Student: The target is a bacterial Fido domain-containing protein: MQSAIVAGEFDGRTFDEDLLLELHRRICADLIPDIAGRWRTTDVVVGDHEPPAYPLVPQRMREYALDLQTRLASLPQEPDDLWLETLAFAEGRLLSIHPFADFNGRVSRVFVDLLTRVLRLPDVDPTPDAGEPTARYLTALRAADRNDWRALMDIWRRRIEEALP

The starting nanobody, numbered sequentially along its chain, is: QVQLVESGGGLVQAGGSLRLSCAASGSVASFYRVGWYRQAPGKQRELVAAIYLFGKIDYADSVKGRFTLSRDNAKNTVYLQMNSLKPEDTAVYYCNVYDGGDYWGQGTQVTVSS

Predicted starting complex, target first:
Amino acid sequence: MQSAIVAGEFDGRTFDEDLLLELHRRICADLIPDIAGRWRTTDVVVGDHEPPAYPLVPQRMREYALDLQTRLASLPQEPDDLWLETLAFAEGRLLSIHPFADFNGRVSRVFVDLLTRVLRLPDVDPTPDAGEPTARYLTALRAADRNDWRALMDIWRRRIEEALP
Amino acid sequence: QVQLVESGGGLVQAGGSLRLSCAASGSVASFYRVGWYRQAPGKQRELVAAIYLFGKIDYADSVKGRFTLSRDNAKNTVYLQMNSLKPEDTAVYYCNVYDGGDYWGQGTQVTVSS
């Protein structure tokens, strides 16, 4: 997957549900072909969070993609908190919907990596514990479930600061 | 491809002030890091002050409280206000941008006489 990103295979792609389905297919077709490139068809629970019922996933993902595209189109040229909020939304809302049967974390990391490249941000280590506890990351995700992006924005600020020389 | 034009250096008495300017050919708010380094004769180049993406500012310990880094995004210019200057601040001051690689200005001499 990383070499495809470096080779520019996804350059110019819209950040939408079709891109997410393709990333999922590329990540897991050789591992679990039965789920590759498809939304989940079962209900799931992620810790204390209950994602949307599976029949709602296509609609929620369409809404997510349109919201993300609107946020991207509205970004100021100068990087500011709206940039951090857009990254927090891209990661947090995606994981809140939990649209796949498996590999949601890996798809999310690849998707936001592509987004940082389009925004010309430094390559970040998406691992939450490059100096940050896993519990803090999970707490930030649960706040994002309620549209409270602040904790995940702080995590993004730290990721970017740590990626700078 | 980032061009940097420095100004404001010169000779000043100890205790005096200077303001260095660096005009950039790109958006200073979008650079990963922009700021100032200095190099005194026989010494290694050292960071003086830098501003990063999303507004974090670092200062060298030796200049904290005396120097202030700022930027004017409309003019794509960064400034280094240098107050309470000391002879040990004598150096060539370089504007620096990091944005996937380092870009340097030509340098401007600051000389602080006792």

Tutor: Every structure and binding effect we discuss is a computational prediction rather than a measurement.

Student: The first design has histidine in place of Tyr52, in CDR2, and leucine in place of Tyr98, in CDR3. Is it worse at binding than the starting nanobody?

Tutor: Yes, it is predicted to be far worse, with no reliable placement on the target. Tyr98 rests against the target's Pro165, while Tyr52 grazes the target's Leu164 and Pro165. Aromatic rings pack well against proline, so shrinking both may weaken that grip, though neither edit can be blamed individually.

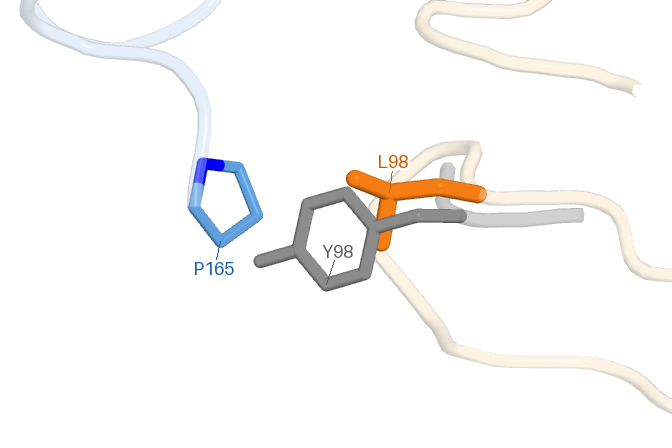
Leucine in place of Tyr98 beside the target's Pro165, with the old side chain gray, the new one orange and target residues blue. Only one of the repeated predictions is pictured each time, with dashes for its possible hydrogen bonds; only those that persist from model to model count as bonds in the text.

Student: Briefly: phenylalanine in place of Tyr32, in CDR1, and binding?

Tutor: It greatly impairs predicted binding, leaving no dependable pose. Tyr32 hydrogen-bonds to the backbone of the target's Arg120 and Leu121, and packs against those residues, Pro122 and Leu164. Phenylalanine keeps the ring but lacks the hydroxyl, which suggests that this loop needs a hydrogen-bonding partner.

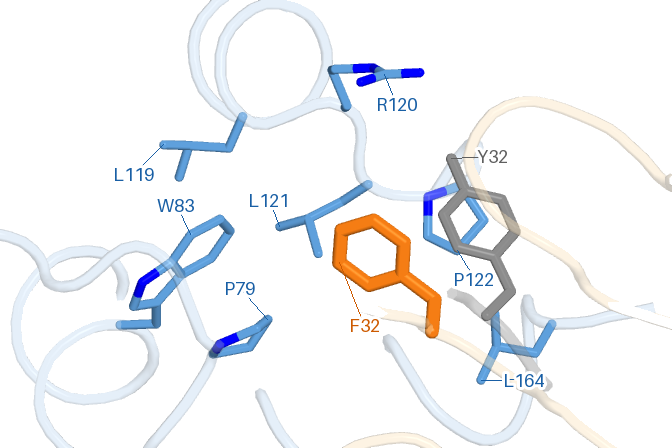
Phenylalanine in place of Tyr32, near the target's Arg120, Leu121, Pro122 and Leu164.

Student: I need a binder at least as good as the starting one. Does asparagine in place of Asp58, in CDR2, clear that bar?

Tutor: Yes, and it is predicted to surpass it, becoming the current lead. Neither side chain makes lasting contact with the target, but the binder's Tyr52 gains a hydrogen bond to the backbone of the target's Pro165. Removing a negative charge may help indirectly near this rather acidic surface.

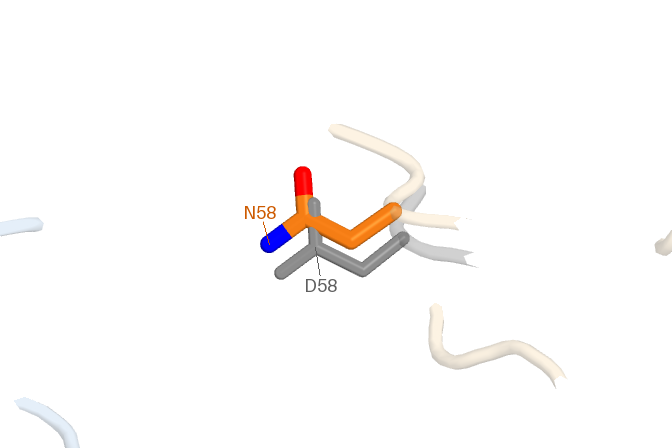
Asparagine in place of Asp58, with no target residue close enough to show.

Student: True or false: compared with the current lead, valine in place of Tyr98 changes binding very little.

Tutor: False; predicted binding deteriorates sharply, and the pose becomes uncertain. This time Tyr98 is edited alone. Short, branched valine probably cannot cover the target's Pro165 as the broad tyrosine ring does.

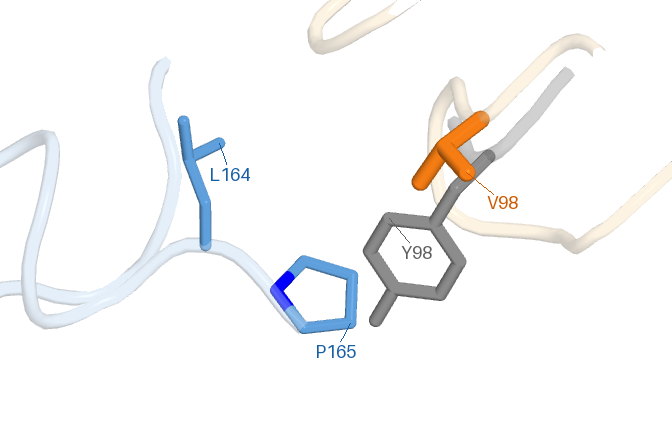
Valine in place of Tyr98, near the target's Leu164 and Pro165.

Student: Sort glycine in place of Ser27, in CDR1, with methionine in place of Phe54, in CDR2, into one of three bins: stronger binder, weaker binder, or no change.

Tutor: A much weaker binder in the prediction, without a credible pose. Ser27 only brushes the target's Glu78. Phe54, however, nestles among the target's Pro79, Asp80, Trp83, Leu84, Leu121 and Ile160, and its backbone hydrogen-bonds to the target's Arg157. Flexible methionine may fill this largely hydrophobic pocket poorly, although glycine could also loosen CDR1.

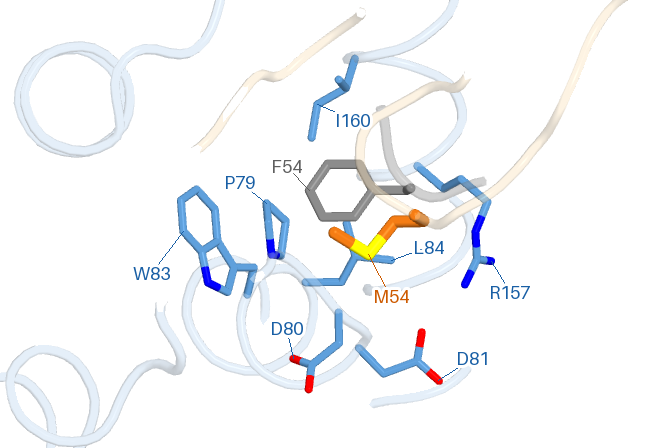
Methionine in place of Phe54, near the target's Pro79, Trp83, Leu84, Arg157 and Ile160.

Student: With tyrosine in place of Phe31, in CDR1, and histidine in place of Tyr52, is the design a stronger or weaker binder than the current lead?

Tutor: Far weaker, by prediction, and it cannot be placed with confidence. Phe31 has no persistent target contact, whereas Tyr52 packs against the target's Leu164 and bonds to the backbone of Pro165. Histidine may be too short to do both, but it again arrives with another edit.

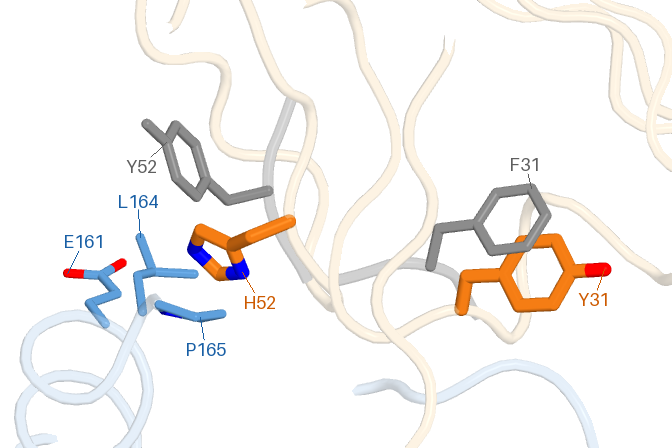
Histidine in place of Tyr52 and tyrosine in place of Phe31, with the target's Glu161, Leu164 and Pro165.

Student: Is the design with tyrosine in place of Arg33, in CDR1, worse at binding than the current lead?

Tutor: Yes, the modelled binding is much worse, with no convincing pose. Arg33 hydrogen-bonds to the backbone of Pro165, where the target chain ends. A long, positively charged donor suits the oxygens there, and a rigid, neutral ring probably cannot stand in for it.

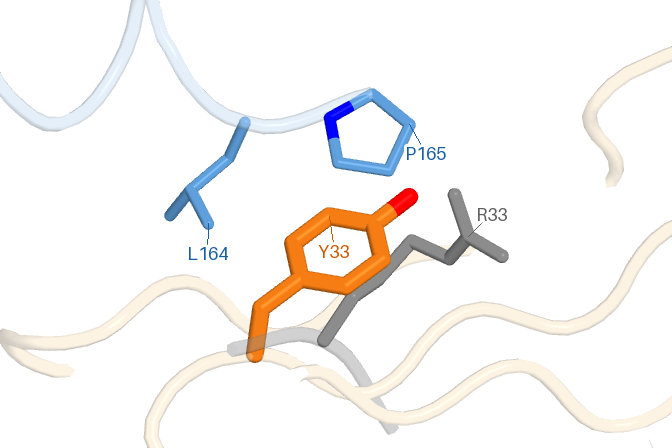
Tyrosine in place of Arg33, near the target's Leu164 and Pro165.

Student: Briefly: arginine in place of Ala29, in CDR1, plus histidine in place of Phe54, and binding?

Tutor: The pair severely impairs computed binding, and no trustworthy pose emerges. Ala29 sits against the target's Glu78, where arginine offers a complementary charge but may be too bulky. Histidine, meanwhile, brings a polar ring to the greasy pocket that Phe54 occupies. Either could be responsible.

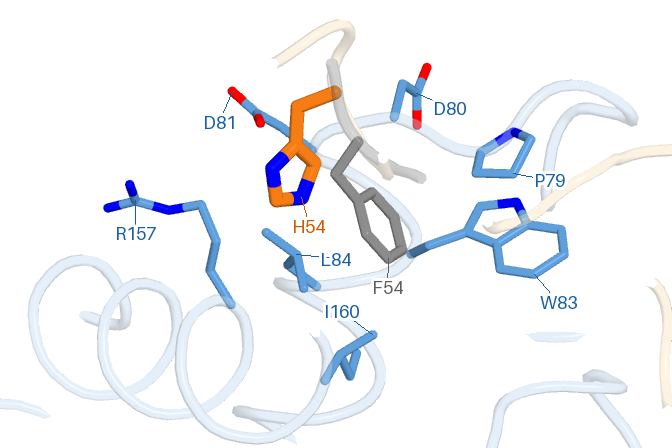
Histidine in place of Phe54, near the target's Pro79, Trp83, Leu84 and Ile160.

Student: I need to at least match the current lead. Does arginine in place of Ser30, with histidine in place of Tyr32, both in CDR1, clear that bar?

Tutor: Yes, the prediction puts it ahead, and it becomes the current lead. Ser30 merely skims the target's Gln77, Glu78 and Pro79. Arg30 reaches further, packing against the target's Pro79 and Trp83 and hydrogen-bonding to the backbone of Leu119, despite the like charge of the target's Arg120 nearby.

His32 keeps the hydrogen bond to that Arg120's backbone, something phenylalanine's ring cannot offer, and packs against the target's Leu121, Pro122 and Leu164. The binder's Leu53 also gains contact with Pro122. The two edits share the credit.

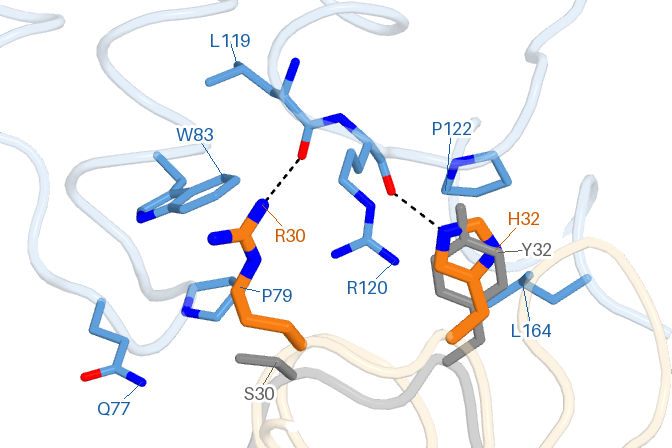
Histidine in place of Tyr32 and arginine in place of Ser30, near the target's Pro79, Trp83, Leu119, Arg120 and Pro122.

Student: True or false: asparagine in place of Tyr52 changes binding very little.

Tutor: False; binding is predicted to deteriorate. Asparagine only grazes the target's Glu161 and Leu164, giving up tyrosine's packing and its bond to the target's Pro165. The binder's Leu53 and Phe54 also lose contact with the target's Pro122 and Trp83, respectively. Tyrosine's reach seems to steady the neighboring residues too.

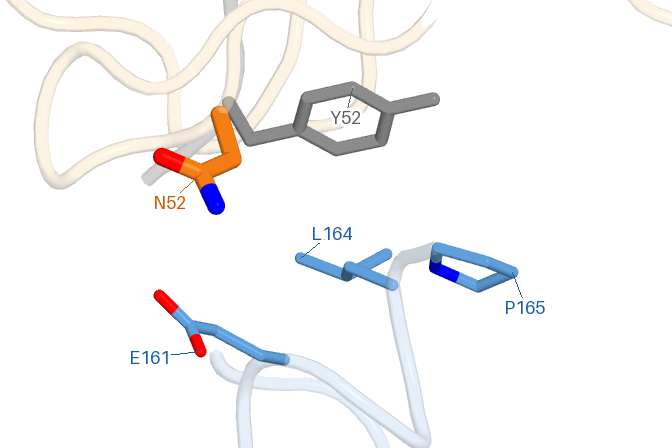
Asparagine in place of Tyr52, near the target's Glu161, Leu164 and Pro165.

Student: Sort glutamate in place of Asp102, in CDR3: stronger binder, weaker binder, or no change?

Tutor: Essentially no predicted change, so the current lead stays. The edit preserves the charge, and neither side chain engages the target consistently. The binder's Tyr98 picks up contact with the target's Leu164, without a clear benefit.

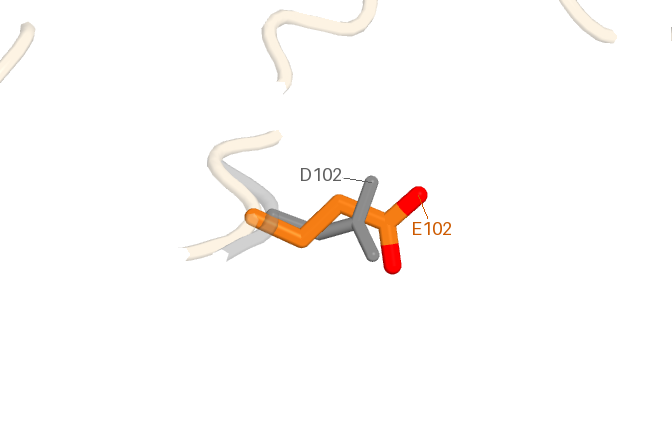
Glutamate in place of Asp102, with no target residue near enough to draw.

Student: Does valine in place of Ala29 make a stronger or weaker binder than the current lead?

Tutor: Weaker, according to the prediction. Alanine packs against the target's Glu78, but valine only brushes the target's Gln77, and the binder's framework residue Asn73 loses its hydrogen bond to Glu78. The extra bulk probably nudges the binder away from this loop.

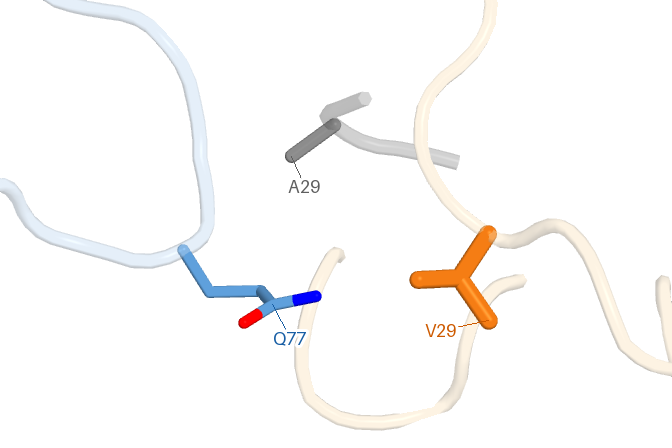
Valine in place of Ala29 beside the target's Gln77, with the old binder laid onto the new pose.

Student: Is the design with isoleucine in place of Val34, in CDR1, and asparagine in place of Tyr52 worse at binding than the current lead?

Tutor: Yes, it is expected to be far worse, with no reliable pose. Asparagine alone already forfeits Tyr52's hold on the target's Leu164 and Pro165. Adding isoleucine appears to deepen the loss, which the contacts don't explain, since Val34 has no lasting target contact.

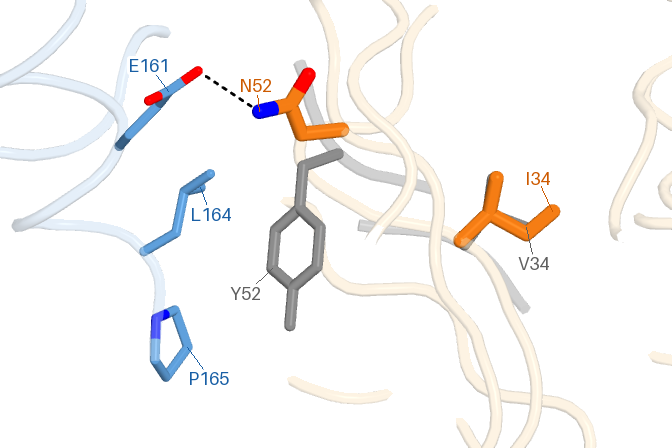
Asparagine in place of Tyr52 and isoleucine in place of Val34, with the target's Glu161, Leu164 and Pro165.

Student: Briefly: isoleucine in place of both Val34 and CDR2's Leu53, and binding?

Tutor: That improves predicted binding, and both edits enter the current lead. Ile34 still makes no steady target contact, while Ile53 keeps leucine's packing against the target's Pro79 but loses Pro122. Elsewhere, the binder's Arg33 regains its bond to the target's Pro165 backbone, and the binder's Tyr98 adds contact with the target's Leu164. The binder may be seated subtly differently, but neither edit can be credited alone.

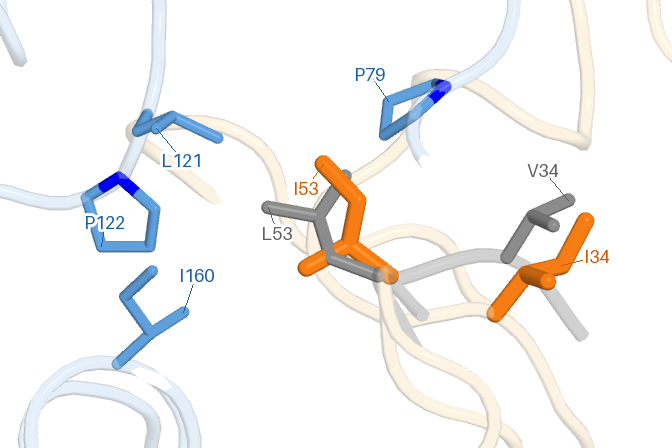
Isoleucine in place of Leu53 and Val34, with the target's Pro79, Leu121, Pro122 and Ile160.

Student: My bar is again the current lead. Does threonine in place of Asp99, in CDR3, clear it?

Tutor: No, it falls far short in the prediction. Asp99 lightly touches the target's Arg120, and threonine loses that contact. The binder's Ala29 and Asn73 also let go of the target's Glu78. Aspartate may attract the arginine or shape CDR3, but so faint a contact doesn't fully explain the drop.

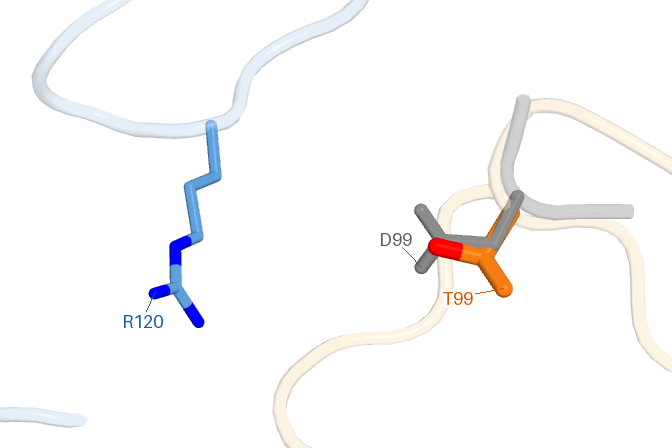
Threonine in place of Asp99, near the target's Arg120.

Student: True or false: isoleucine in place of Phe54, with arginine in place of Lys56, in CDR2, changes binding very little.

Tutor: False; modelled binding deteriorates. Ile54 still touches the target's Pro79, Leu84 and Ile160, but loses Asp80, Trp83 and Leu121. Arg56 keeps lysine's packing against the target's Glu161 and adds a salt bridge to it. A plausible reading is that the new charge pair cannot make up for an underfilled pocket.

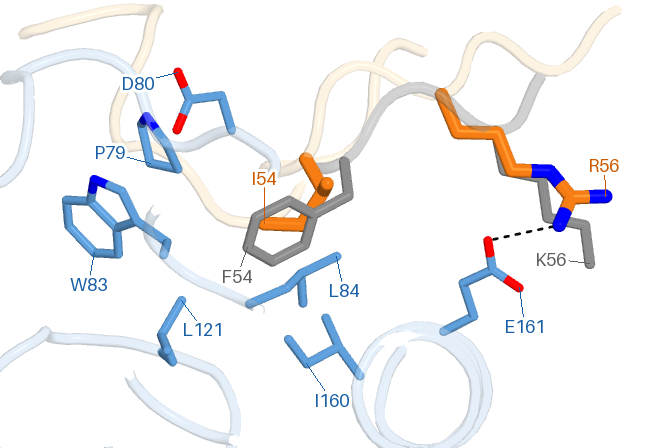
Isoleucine in place of Phe54 and arginine in place of Lys56, near the target's Pro79, Trp83, Leu84, Ile160 and Glu161.

Student: Sort tyrosine in place of Arg33, with asparagine in place of Phe54: stronger binder, weaker binder, or no change?

Tutor: A much weaker predicted binder, with no dependable pose. The first edit removes arginine's bond to the target's Pro165 and was already damaging alone. The second puts a small polar group in the hydrophobic pocket, which probably hurts too, though its share is unknown.

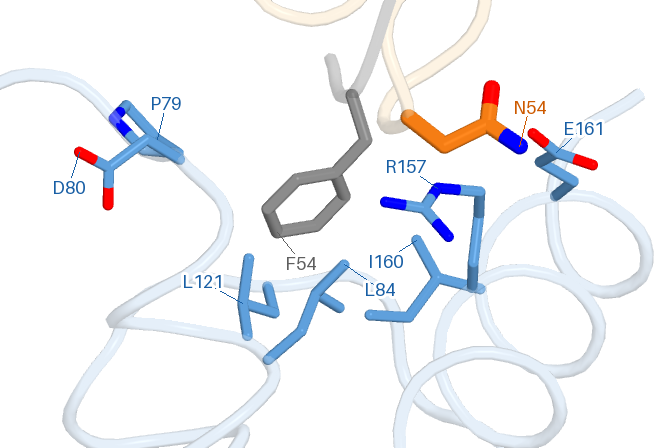
Asparagine in place of Phe54, laid onto the earlier design's pose, near the target's Pro79, Leu84, Leu121 and Ile160.

Student: Which design comes out best overall?

Tutor: The one carrying Arg30, His32, Ile34, Ile53 and Asn58. It is predicted to bind far better than the starting nanobody, with moderate confidence in its interface: QVQLVESGGGLVQAGGSLRLSCAASGSVARFHRIGWYRQAPGKQRELVAAIYIFGKINYADSVKGRFTLSRDNAKNTVYLQMNSLKPEDTAVYYCNVYDGGDYWGQGTQVTVSS

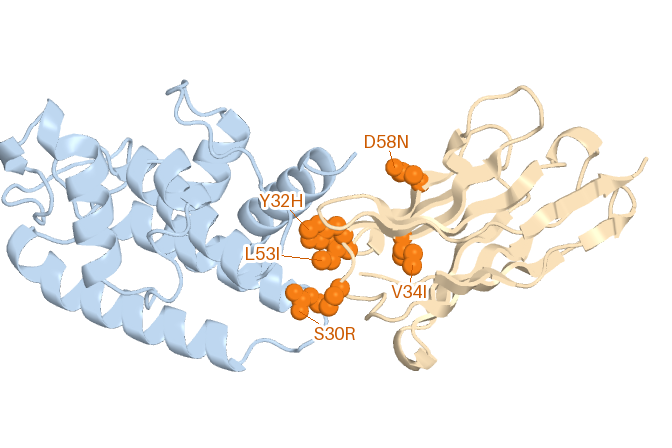
The whole final complex, with the target pale blue, the binder pale orange and side chains that differ from the start as orange spheres.

Student: What does this target want from a binder?

Tutor: The predictions favor phenylalanine at binder position 54, filling the pocket between the target's helical Trp83, Leu84 and Ile160 and its loop residues Pro79 and Leu121. Every replacement fares worse, though always alongside another edit. Around the target's Leu164 and Pro165, they favor tyrosine's large ring at binder positions 52 and 98, with arginine at 33 as a hydrogen-bond donor.

Along the target's loop from Leu119 to Pro122, they favor side chains that both pack and bond to the backbone, as the binder's Arg30 and His32 do together. Small Ala29 lets the binder sit close to the target's Glu78, within reach of the binder's Asn73. Supporting these, the binder's Ile53 meets the target's Pro79, its Lys56 meets the target's Glu161, and neutral Asn58 is preferred to aspartate.

On these predictions, avoid shrinking the binder's aromatic residues at 52, 54 and 98, removing hydrogen-bonding ability at 32, replacing Arg33, enlarging Ala29, or assuming that Asp99 is dispensable because it makes so little contact.